# Side-chain changes in a minibinder against an SMI1/KNR4 family protein

The target is an SMI1/KNR4 family protein from Streptosporangiaceae.

Target sequence: MAHEDLVAHYQRLLDVAQFLETGLSWTAVQPLVEPMGIEDVAASVAGPGFGIEESEVEGDGVFIDESGPSIMLLDLEGGLFSHYEPSRLERLSAGARVWHLEWNVNGNGALAYAADGRLRLVMPDLRPADVYGPDPHALDHLLRRLPEPSARLSHARAMSLVEVDSGAYLDLDWLDSPQCRVVFPGEE

Starting binder sequence: MTPEQRLEFEDLALDYFRRNGLKPIYRRIKAKGGDATMTETDIKEAAWKELRPIYFRLKREFKEANA

Co-folded model of the target and the binder:
Amino acid sequence: MAHEDLVAHYQRLLDVAQFLETGLSWTAVQPLVEPMGIEDVAASVAGPGFGIEESEVEGDGVFIDESGPSIMLLDLEGGLFSHYEPSRLERLSAGARVWHLEWNVNGNGALAYAADGRLRLVMPDLRPADVYGPDPHALDHLLRRLPEPSARLSHARAMSLVEVDSGAYLDLDWLDSPQCRVVFPGEE
Amino acid sequence: MTPEQRLEFEDLALDYFRRNGLKPIYRRIKAKGGDATMTETDIKEAAWKELRPIYFRLKREFKEANA
């Protein structure tokens, strides 16, 4: 089935670009009200005085691109977004749906969903059974079709769900190409 | 890279990381570090920081060898 093909795609991505398997911070921003480009999202996360520069995707940095109907950010520096301190996710979600997927080398991870200016849902440890938030059913359309509804999601399956719902995607061709990097004020 | 070269690189990377991924790097750092001040988390984070440049180095070397 097409969804399991997508899971296989992300499994291959993570097996090849193995540094992503051990640590990920991937965010998708799907505009709903007004069109948003890379610069709009960068301004929201970095504030006025931000820059954008083209760079290879191998260094520390926050990389940003148009991806399907969304703007995606891949944070290879770490710390830009957090489900524990969700103010950036919430601000982005004022006119957009926002998915944030993170995990670290210690296996701690979460999927977060924000909309209408608020964090709506967190799936801690990628366990659908442990979902919490003011709108804990916001992603039920994705979760009800899982083969093991209460089991921890694999990393690849979590990425596939983000793509299914946001339209954002990540592949090895993207990692192989120079991409836009957000330059935060004061980093010069 | 051509589509064919990309698949070849991907297979090379998969094969490399089966033997040289996070776990072997972790064991090496733990053995060399031997220091009671490094937690398991500290060692894992150090291993992760070593892992990312390896992927990109393999990619550059492959591209150079096939240019």
């Amino acid at each position: 089935m097409a969804h399991e093909d997508l899971v296989a795609h992300y499994q291959r991505l993570l097996d090849v670009a193995q540094f992503l398997e051990t640590g990920l911070s991937w965010t998708a921003v799907q505009p709903l009200v007004e069109p948003m480009g890379i610069e709009d999202v960068a301004a929201s996360v970095a504030g006025p005085g931000f820059g954008i520069e083209e760079s290879e995707v191998e260094g520390d940095g926050v990389f940003i691109d148009e991806s399907g109907p969304s703007i995606m950010l891949l944070d290879l520096e770490g710390g830009l977004f957090s489900h524990y301190e969700p103010s950036r996710l919430e601000r982005l979600s004022a006119g957009a749906r926002v998915w944030h997927l993170e995990w670290n080398v210690n296996g701690n991870g979460a999927l977060a969903y924000a909309a209408d200016g608020r964090l709506r849902l967190v799936m801690p440890d990628l366990r659908p059974a442990d979902v919490y938030g003011p709108d804990p059913h916001a992603l039920d359309h994705l979760l009800r079709r899982l083969p093991e509804p209460s089991a921890r999601l694999s990393h690849a399956r979590a990425m596939s769900l983000v793509e299914v719902d946001s339209g954002a995607y990540l592949d090895l061709d993207w990692l192989d190409s120079p991409q836009c990097r957000v330059v935060f004020p004061g980093e010069e | 890279m051509t589509p064919e070269q990309r698949l070849e690189f991907e297979d090379l990377a998969l094969d490399y990381f089966r033997r040289n991924g996070l776990k072997p790097i972790y064991r090496r750092i733990k053995a060399k570090g031997g220091d009671a001040t490094m937690t398991e988390t500290d060692i894992k984070e150090a291993a992760w920081k070593e892992l990312r440049p390896i992927y990109f180095r393999l990619k550059r070397e492959f591209k150079e060898a096939n240019a």

All structures and all gains or losses in binding described here are computed predictions, and none has been checked by experiment.

## 1. K44I

What does K44I do to the binder's predicted affinity for the target?

Result: Nothing meaningful, so the starting design remains the running best. K44, in the binder's third helix, rests against target V105, and isoleucine does the same. A few contacts disappear elsewhere, including the salt bridge from binder R60 to target E58. The hydrocarbon part of lysine may already supply what V105 needs.

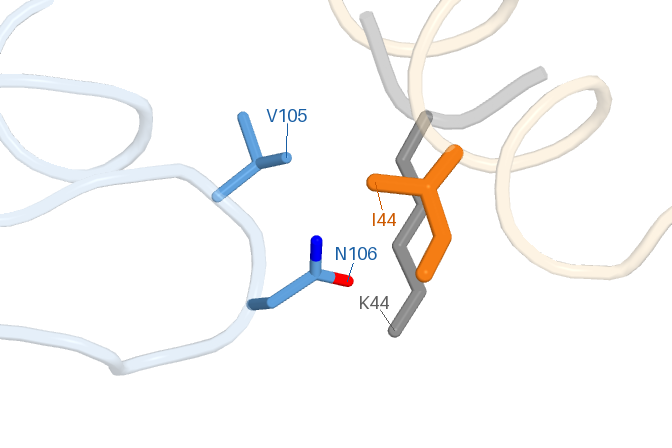
K44I beside target V105 and N106, with the old side chain in gray, the new one in orange and target residues in blue. The close-ups each come from a single predicted structure, whose polar contacts are dashed; the description keeps to bonds found in a majority of the models.

## 2. F17K

Is the F17K variant predicted to lose affinity for the target?

Result: Yes, predicted affinity falls, and F17 stays. This ring in the binder's first helix lies against target Q18. The lysine variant cannot be placed reliably on the target, but a flexible, charged chain is plausibly a poor substitute for a broad nonpolar surface.

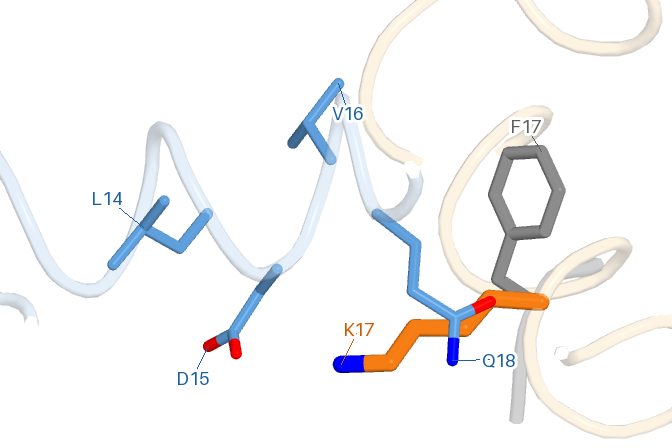
F17K with target L14, D15, V16 and Q18.

## 3. G21H

What does G21H do to the modelled strength of the complex?

Result: It weakens the modelled complex, and glycine is kept. Binder G21 sits in the loop between the first two helices and only grazes target Q18. That contact does not explain the loss, and the variant has no dependable structure. The turn may need glycine's small size or backbone freedom.

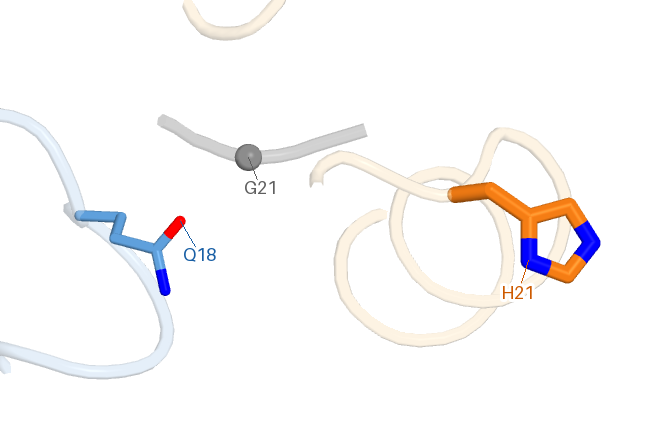
G21H near target Q18, with the variant laid onto the earlier design's pose.

## 4. Y55K

Would you expect Y55K to destabilise the binder–target complex?

Result: Yes, a large loss of stability is predicted, and the change is dropped. Y55, in the binder's third helix, covers target V16, A17 and F19. Where lysine would settle is uncertain, but it removes the ring and probably brings a charge to a nonpolar patch.

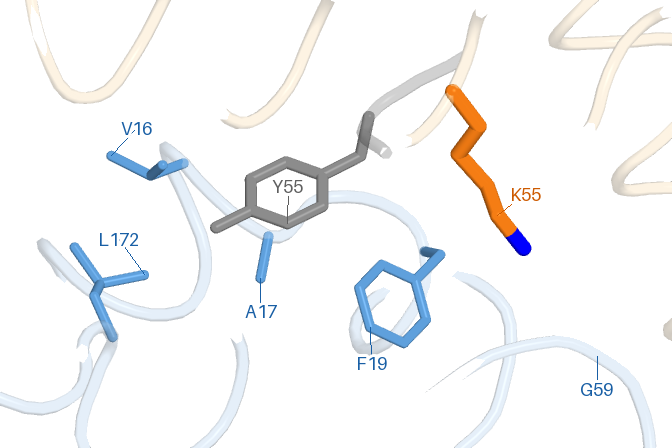
Y55K among target V16, A17, F19, G59 and L172.

## 5. R6Y

Is the R6Y variant expected to hold onto the target as well as before?

Result: No, it is predicted to hold on far less well, so R6 stays. From the binder's first helix, R6 forms salt bridges with target D173 and D176. A bulky, rigid tyrosine may fit this acidic spot badly. Without a reliable model of the variant, the loss cannot be pinned on the missing charge.

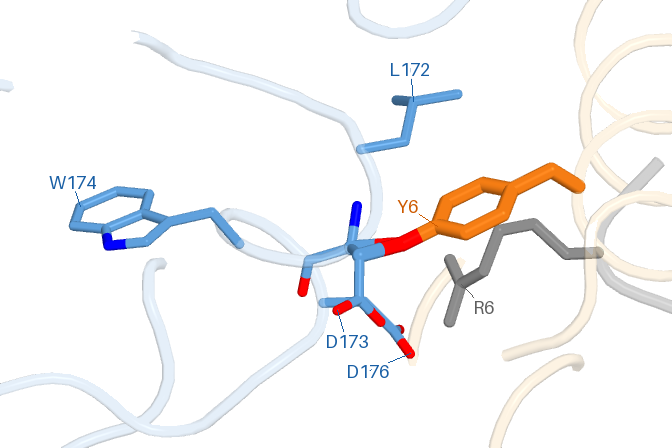
R6Y beside target L172, D173, W174 and D176.

## 6. Y55V

What does Y55V do to the binder's computed affinity?

Result: It lowers computed affinity sharply, leaving the running best unchanged. No convincing bound arrangement emerges. Valine is nonpolar, but it is probably too short to span target V16, A17 and F19 as binder Y55 does, and its branching is less favorable in a helix.

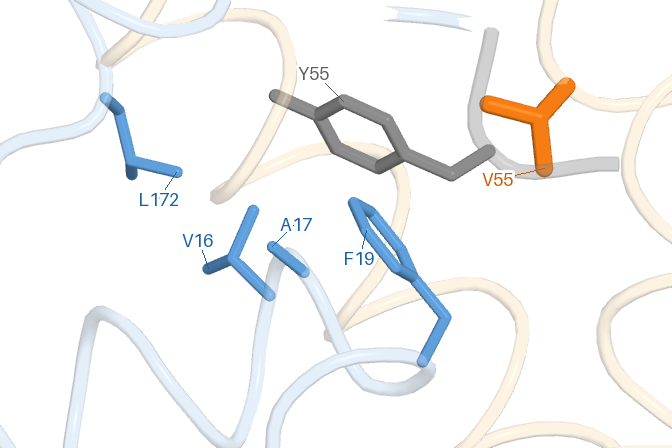
Y55V overlaid on the earlier pose, with target V16, A17, F19 and L172.

## 7. W48Y

Does the W48Y variant lose predicted affinity?

Result: Yes, the predicted loss is large, and the change is discarded. W48, in the binder's third helix, hydrogen-bonds to target T22 and the backbone of target F19 while lying against T22, G23 and V105. Tyrosine's placement is unresolved. Its hydroxyl sits quite differently from tryptophan's ring NH and may miss those partners.

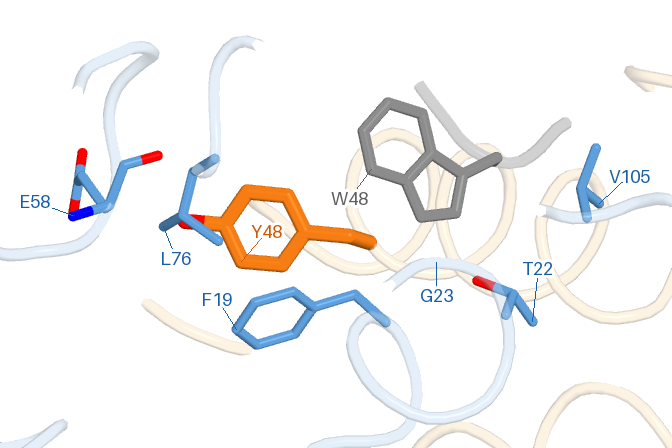
W48Y overlaid on the earlier pose, with target F19, T22, G23 and V105 among the residues drawn.

## 8. Y55A

What does Y55A do to the predicted strength of the complex?

Result: It greatly weakens the predicted complex, so Y55 stays. Alanine suits a helix but offers only a methyl group where the binder's ring meets target V16, A17 and F19. A gap over that patch is a likely cause, though the variant gives no trustworthy structure.

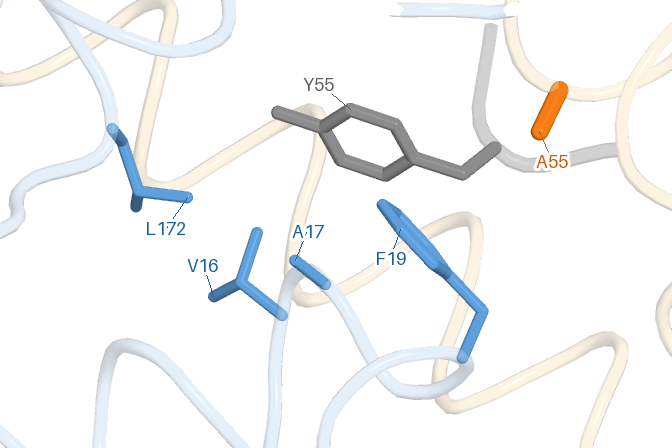
Y55A superimposed on the earlier pose, facing target V16, A17, F19 and L172.

## 9. Y55F

Would you expect Y55F to destabilise the complex?

Result: Yes, the complex is predicted to be much less stable, and tyrosine is retained. Phenylalanine lacks only the hydroxyl of binder Y55, yet the variant cannot be positioned with confidence. Packing against target V16, A17 and F19 does not explain this. The hydroxyl appears to matter, perhaps through a polar interaction not seen in the starting model.

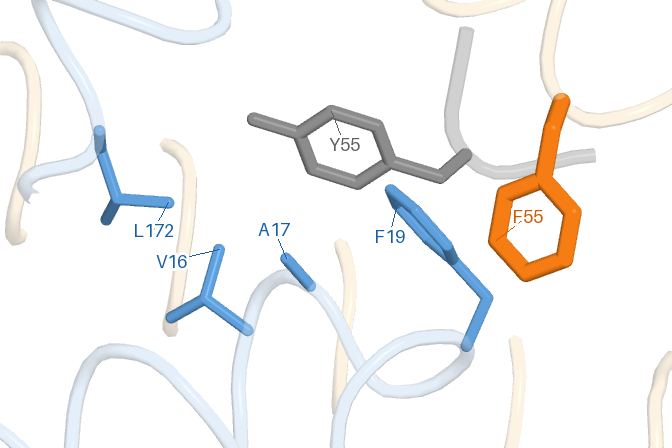
Y55F laid onto the earlier pose, near target V16, A17, F19 and L172.

## 10. Y55M

Is the Y55M variant predicted to hold onto the target as well as the running best?

Result: No, its predicted hold is far weaker, and the starting design stands. Methionine is long and nonpolar, which might suit target V16, A17 and F19, but no reliable complex results. Together with the other changes at binder position 55, this suggests a need for both ring and hydroxyl.

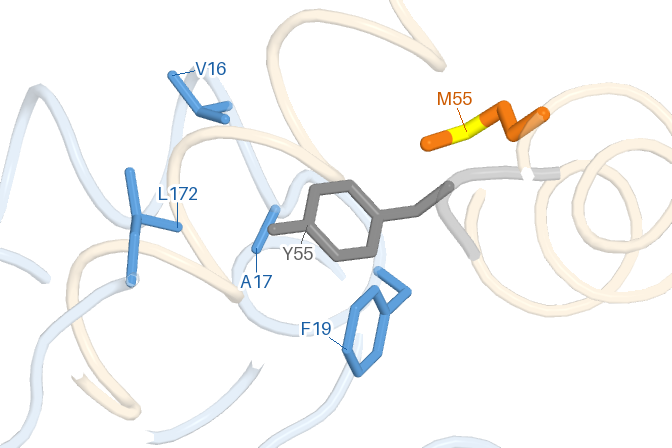
Y55M overlaid on the earlier pose, beside target V16, A17, F19 and L172.

## 11. F56Y

What does F56Y do to the binder's predicted affinity?

Result: It raises predicted affinity greatly, and the variant becomes the running best. F56, in the binder's third helix, nestles against target F19, V57 and E58. Tyrosine keeps these contacts, reaches target L175 and hydrogen-bonds to its backbone. Binder R52 also gains contact with target E58. The benefit probably comes from adding a polar anchor without giving up the ring's packing.

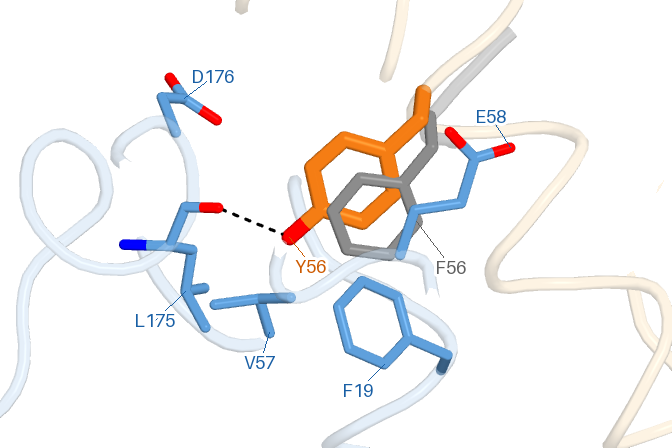
F56Y with target F19, V57, E58, L175 and D176.

## 12. W48H

With F56Y in place, does the W48H variant lose predicted affinity?

Result: No, it gains predicted affinity, making W48H+F56Y the running best. Just before the change, binder W48 hydrogen-bonds to the backbone of target F19 and touches target F19, T22, G23 and V105. Histidine hydrogen-bonds to T22 instead and stays against T22 and V105, while binder L22 regains contact with V105. A smaller ring that still offers a hydrogen-bonding nitrogen may fit more comfortably.

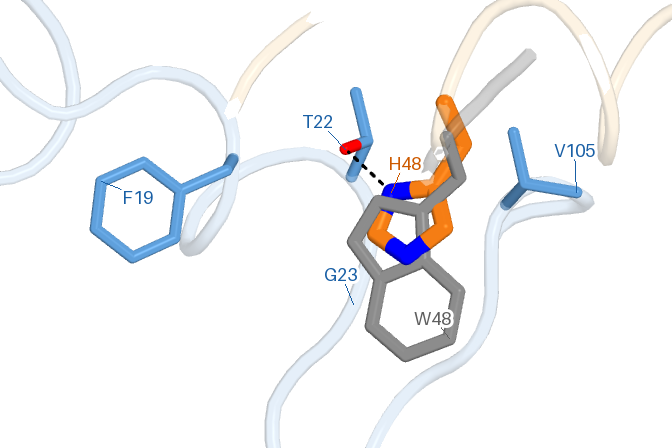
W48H with target F19, T22, G23 and V105.

## 13. Y56F

What does Y56F do to the modelled strength of the complex now that binder H48 is present?

Result: It weakens the modelled complex, so Y56 is kept. Phenylalanine still meets target F19, V57 and E58, but the hydrogen bond to the backbone of target L175 is gone. The reversal supports the inference that the hydroxyl helps, with either tryptophan or histidine at binder position 48.

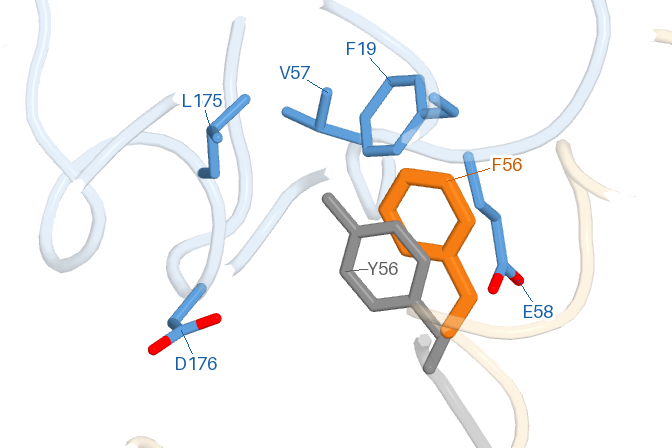
Y56F beside target F19, V57, E58, L175 and D176.

## 14. H48F

Would you expect H48F to destabilise the complex?

Result: Yes, computed stability drops steeply, and H48 stays. The variant's bound position is uncertain. Phenylalanine could in principle lie against target T22 and V105, but it cannot replace histidine's hydrogen bond to T22. Since tyrosine also fares badly here, a suitably placed ring nitrogen seems to count for more than aromatic character alone.

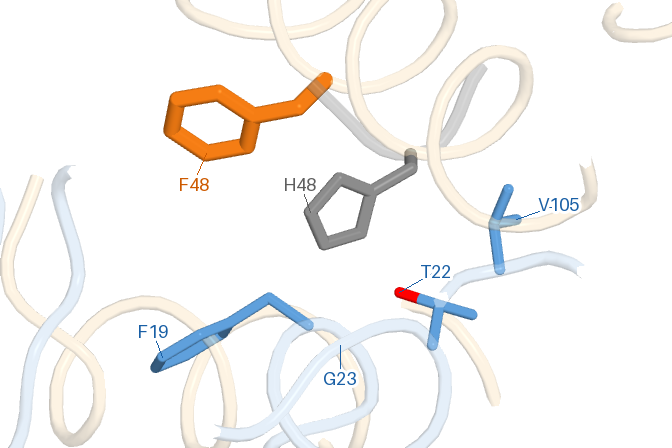
H48F superimposed on the earlier pose, with target F19, T22, G23 and V105.

## 15. L14I

Is the L14I variant expected to hold onto the target as well as before?

Result: Yes, and it is predicted to hold on better, so L14I+W48H+F56Y becomes the running best. In the binder's first helix, leucine and isoleucine both contact target D15 and V16, so the local partners do not explain the gain. Elsewhere, binder R52 acquires hydrogen bonds to the backbone of target V57 and G59. The different branching may subtly alter how the binder sits.

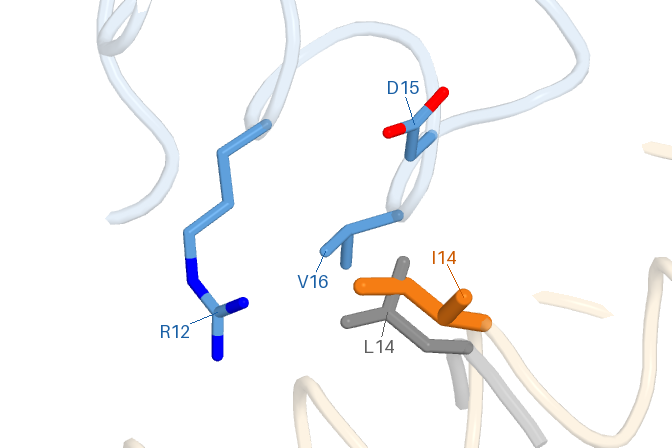
L14I beside target R12, D15 and V16.

## 16. R6H

What does R6H do to the binder's computed affinity?

Result: Computed affinity holds steady, and the running best keeps R6. Here the arginine forms a salt bridge with target D173, which histidine hardly reaches. That bridge therefore seems dispensable in this design. Tyrosine's earlier failure may reflect its larger ring, although it was tried in a design where R6 also paired with target D176.

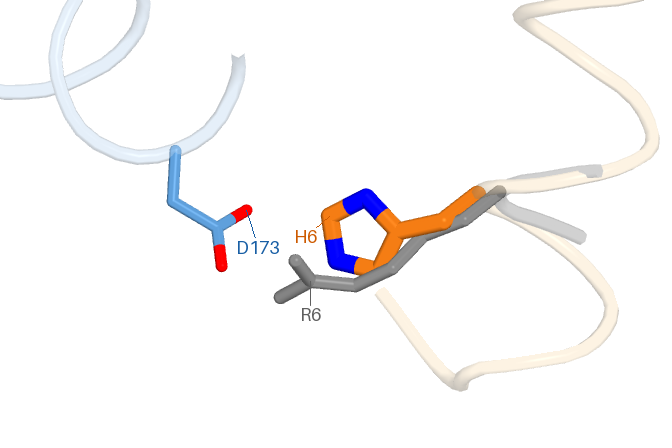
R6H next to target D173.

## 17. F17A

Is the F17A variant predicted to lose affinity?

Result: Yes, predicted affinity declines, and binder F17 is retained. Alanine still touches target Q18, but with a much smaller side chain. As lysine also does worse here, the ring probably contributes through its broad surface, either against Q18 or by supporting the binder's own fold.

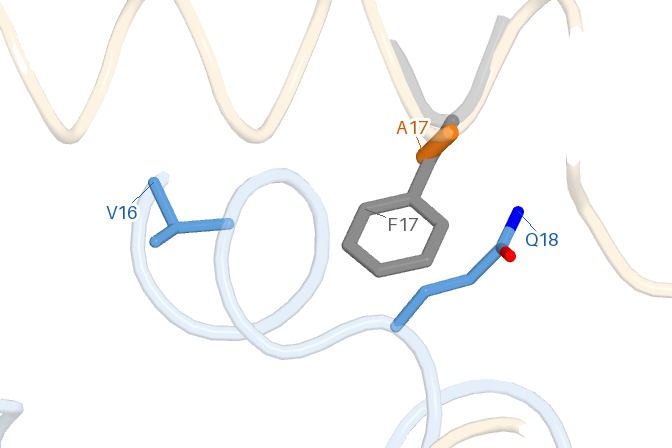
F17A with target V16 and Q18.

## 18. L7Y

What does L7Y do to the predicted strength of the complex?

Result: Nothing notable, and the change is not carried forward. L7, in the binder's first helix, only brushes target R12, whereas tyrosine lies against it. The added contact may be worth little because binder E10 and D11 already engage that arginine through salt bridges.

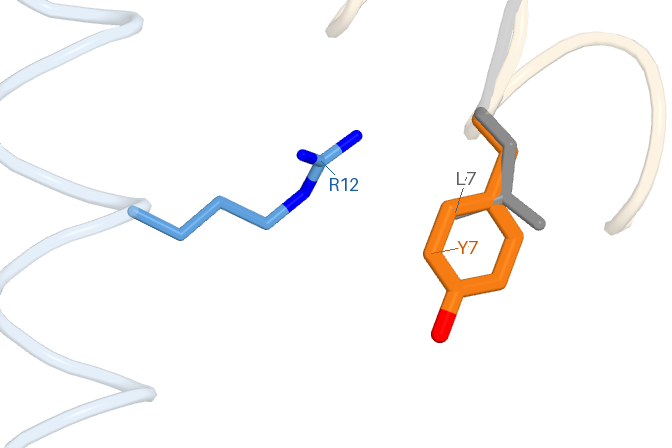
L7Y next to target R12.

## The overall best design

The best design is L14I+W48H+F56Y. It is predicted to bind far better than the starting design, and its interface is modelled with confidence.

Final binder sequence: MTPEQRLEFEDLAIDYFRRNGLKPIYRRIKAKGGDATMTETDIKEAAHKELRPIYYRLKREFKEANA

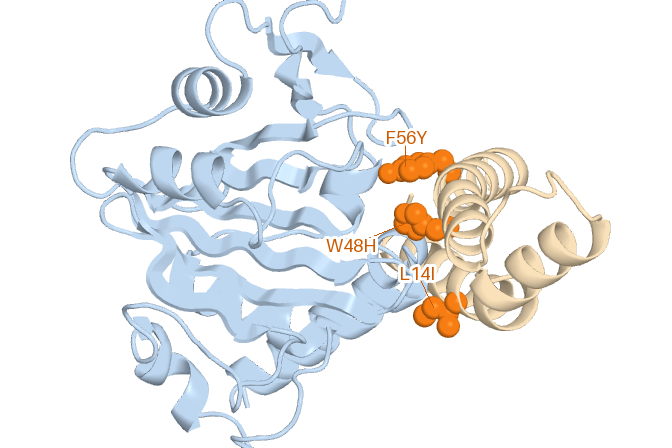
The whole final complex, with the target in pale blue, the binder in pale orange and the side chains changed by L14I+W48H+F56Y as orange spheres.

## What this target wants from a binder

The predictions favor an interface centred on the binder's third helix, with tyrosines at positions 55 and 56 around target F19. Each combines ring packing with a hydrogen bond in the final model: binder Y55 to target D176, and binder Y56 to the backbone of target L175. The D176 bond may explain why even phenylalanine cannot replace Y55. At binder position 48, the predictions favor a ring with a hydrogen-bonding nitrogen near target T22, with histidine ahead of tryptophan.

On the binder's first helix, they favor isoleucine over leucine at position 14, against target D15 and V16, and phenylalanine at 17, against target Q18. Glycine is preferred to histidine at position 21 in the following loop.

Complementary charges surround this core. Binder E10 and D11 pair with target R12, while binder R52, K59 and R60 pair with target D60, D176 and E58, respectively. These positions were not varied, so their individual importance is untested. K44I, R6H and L7Y make little predicted difference, which shows that gaining or losing a contact need not change the outcome.

The predictions argue against replacing binder Y55, removing the hydroxyl of binder Y56, placing phenylalanine or tyrosine at position 48, trading the ring at 17 for lysine or alanine, and putting tyrosine at 6.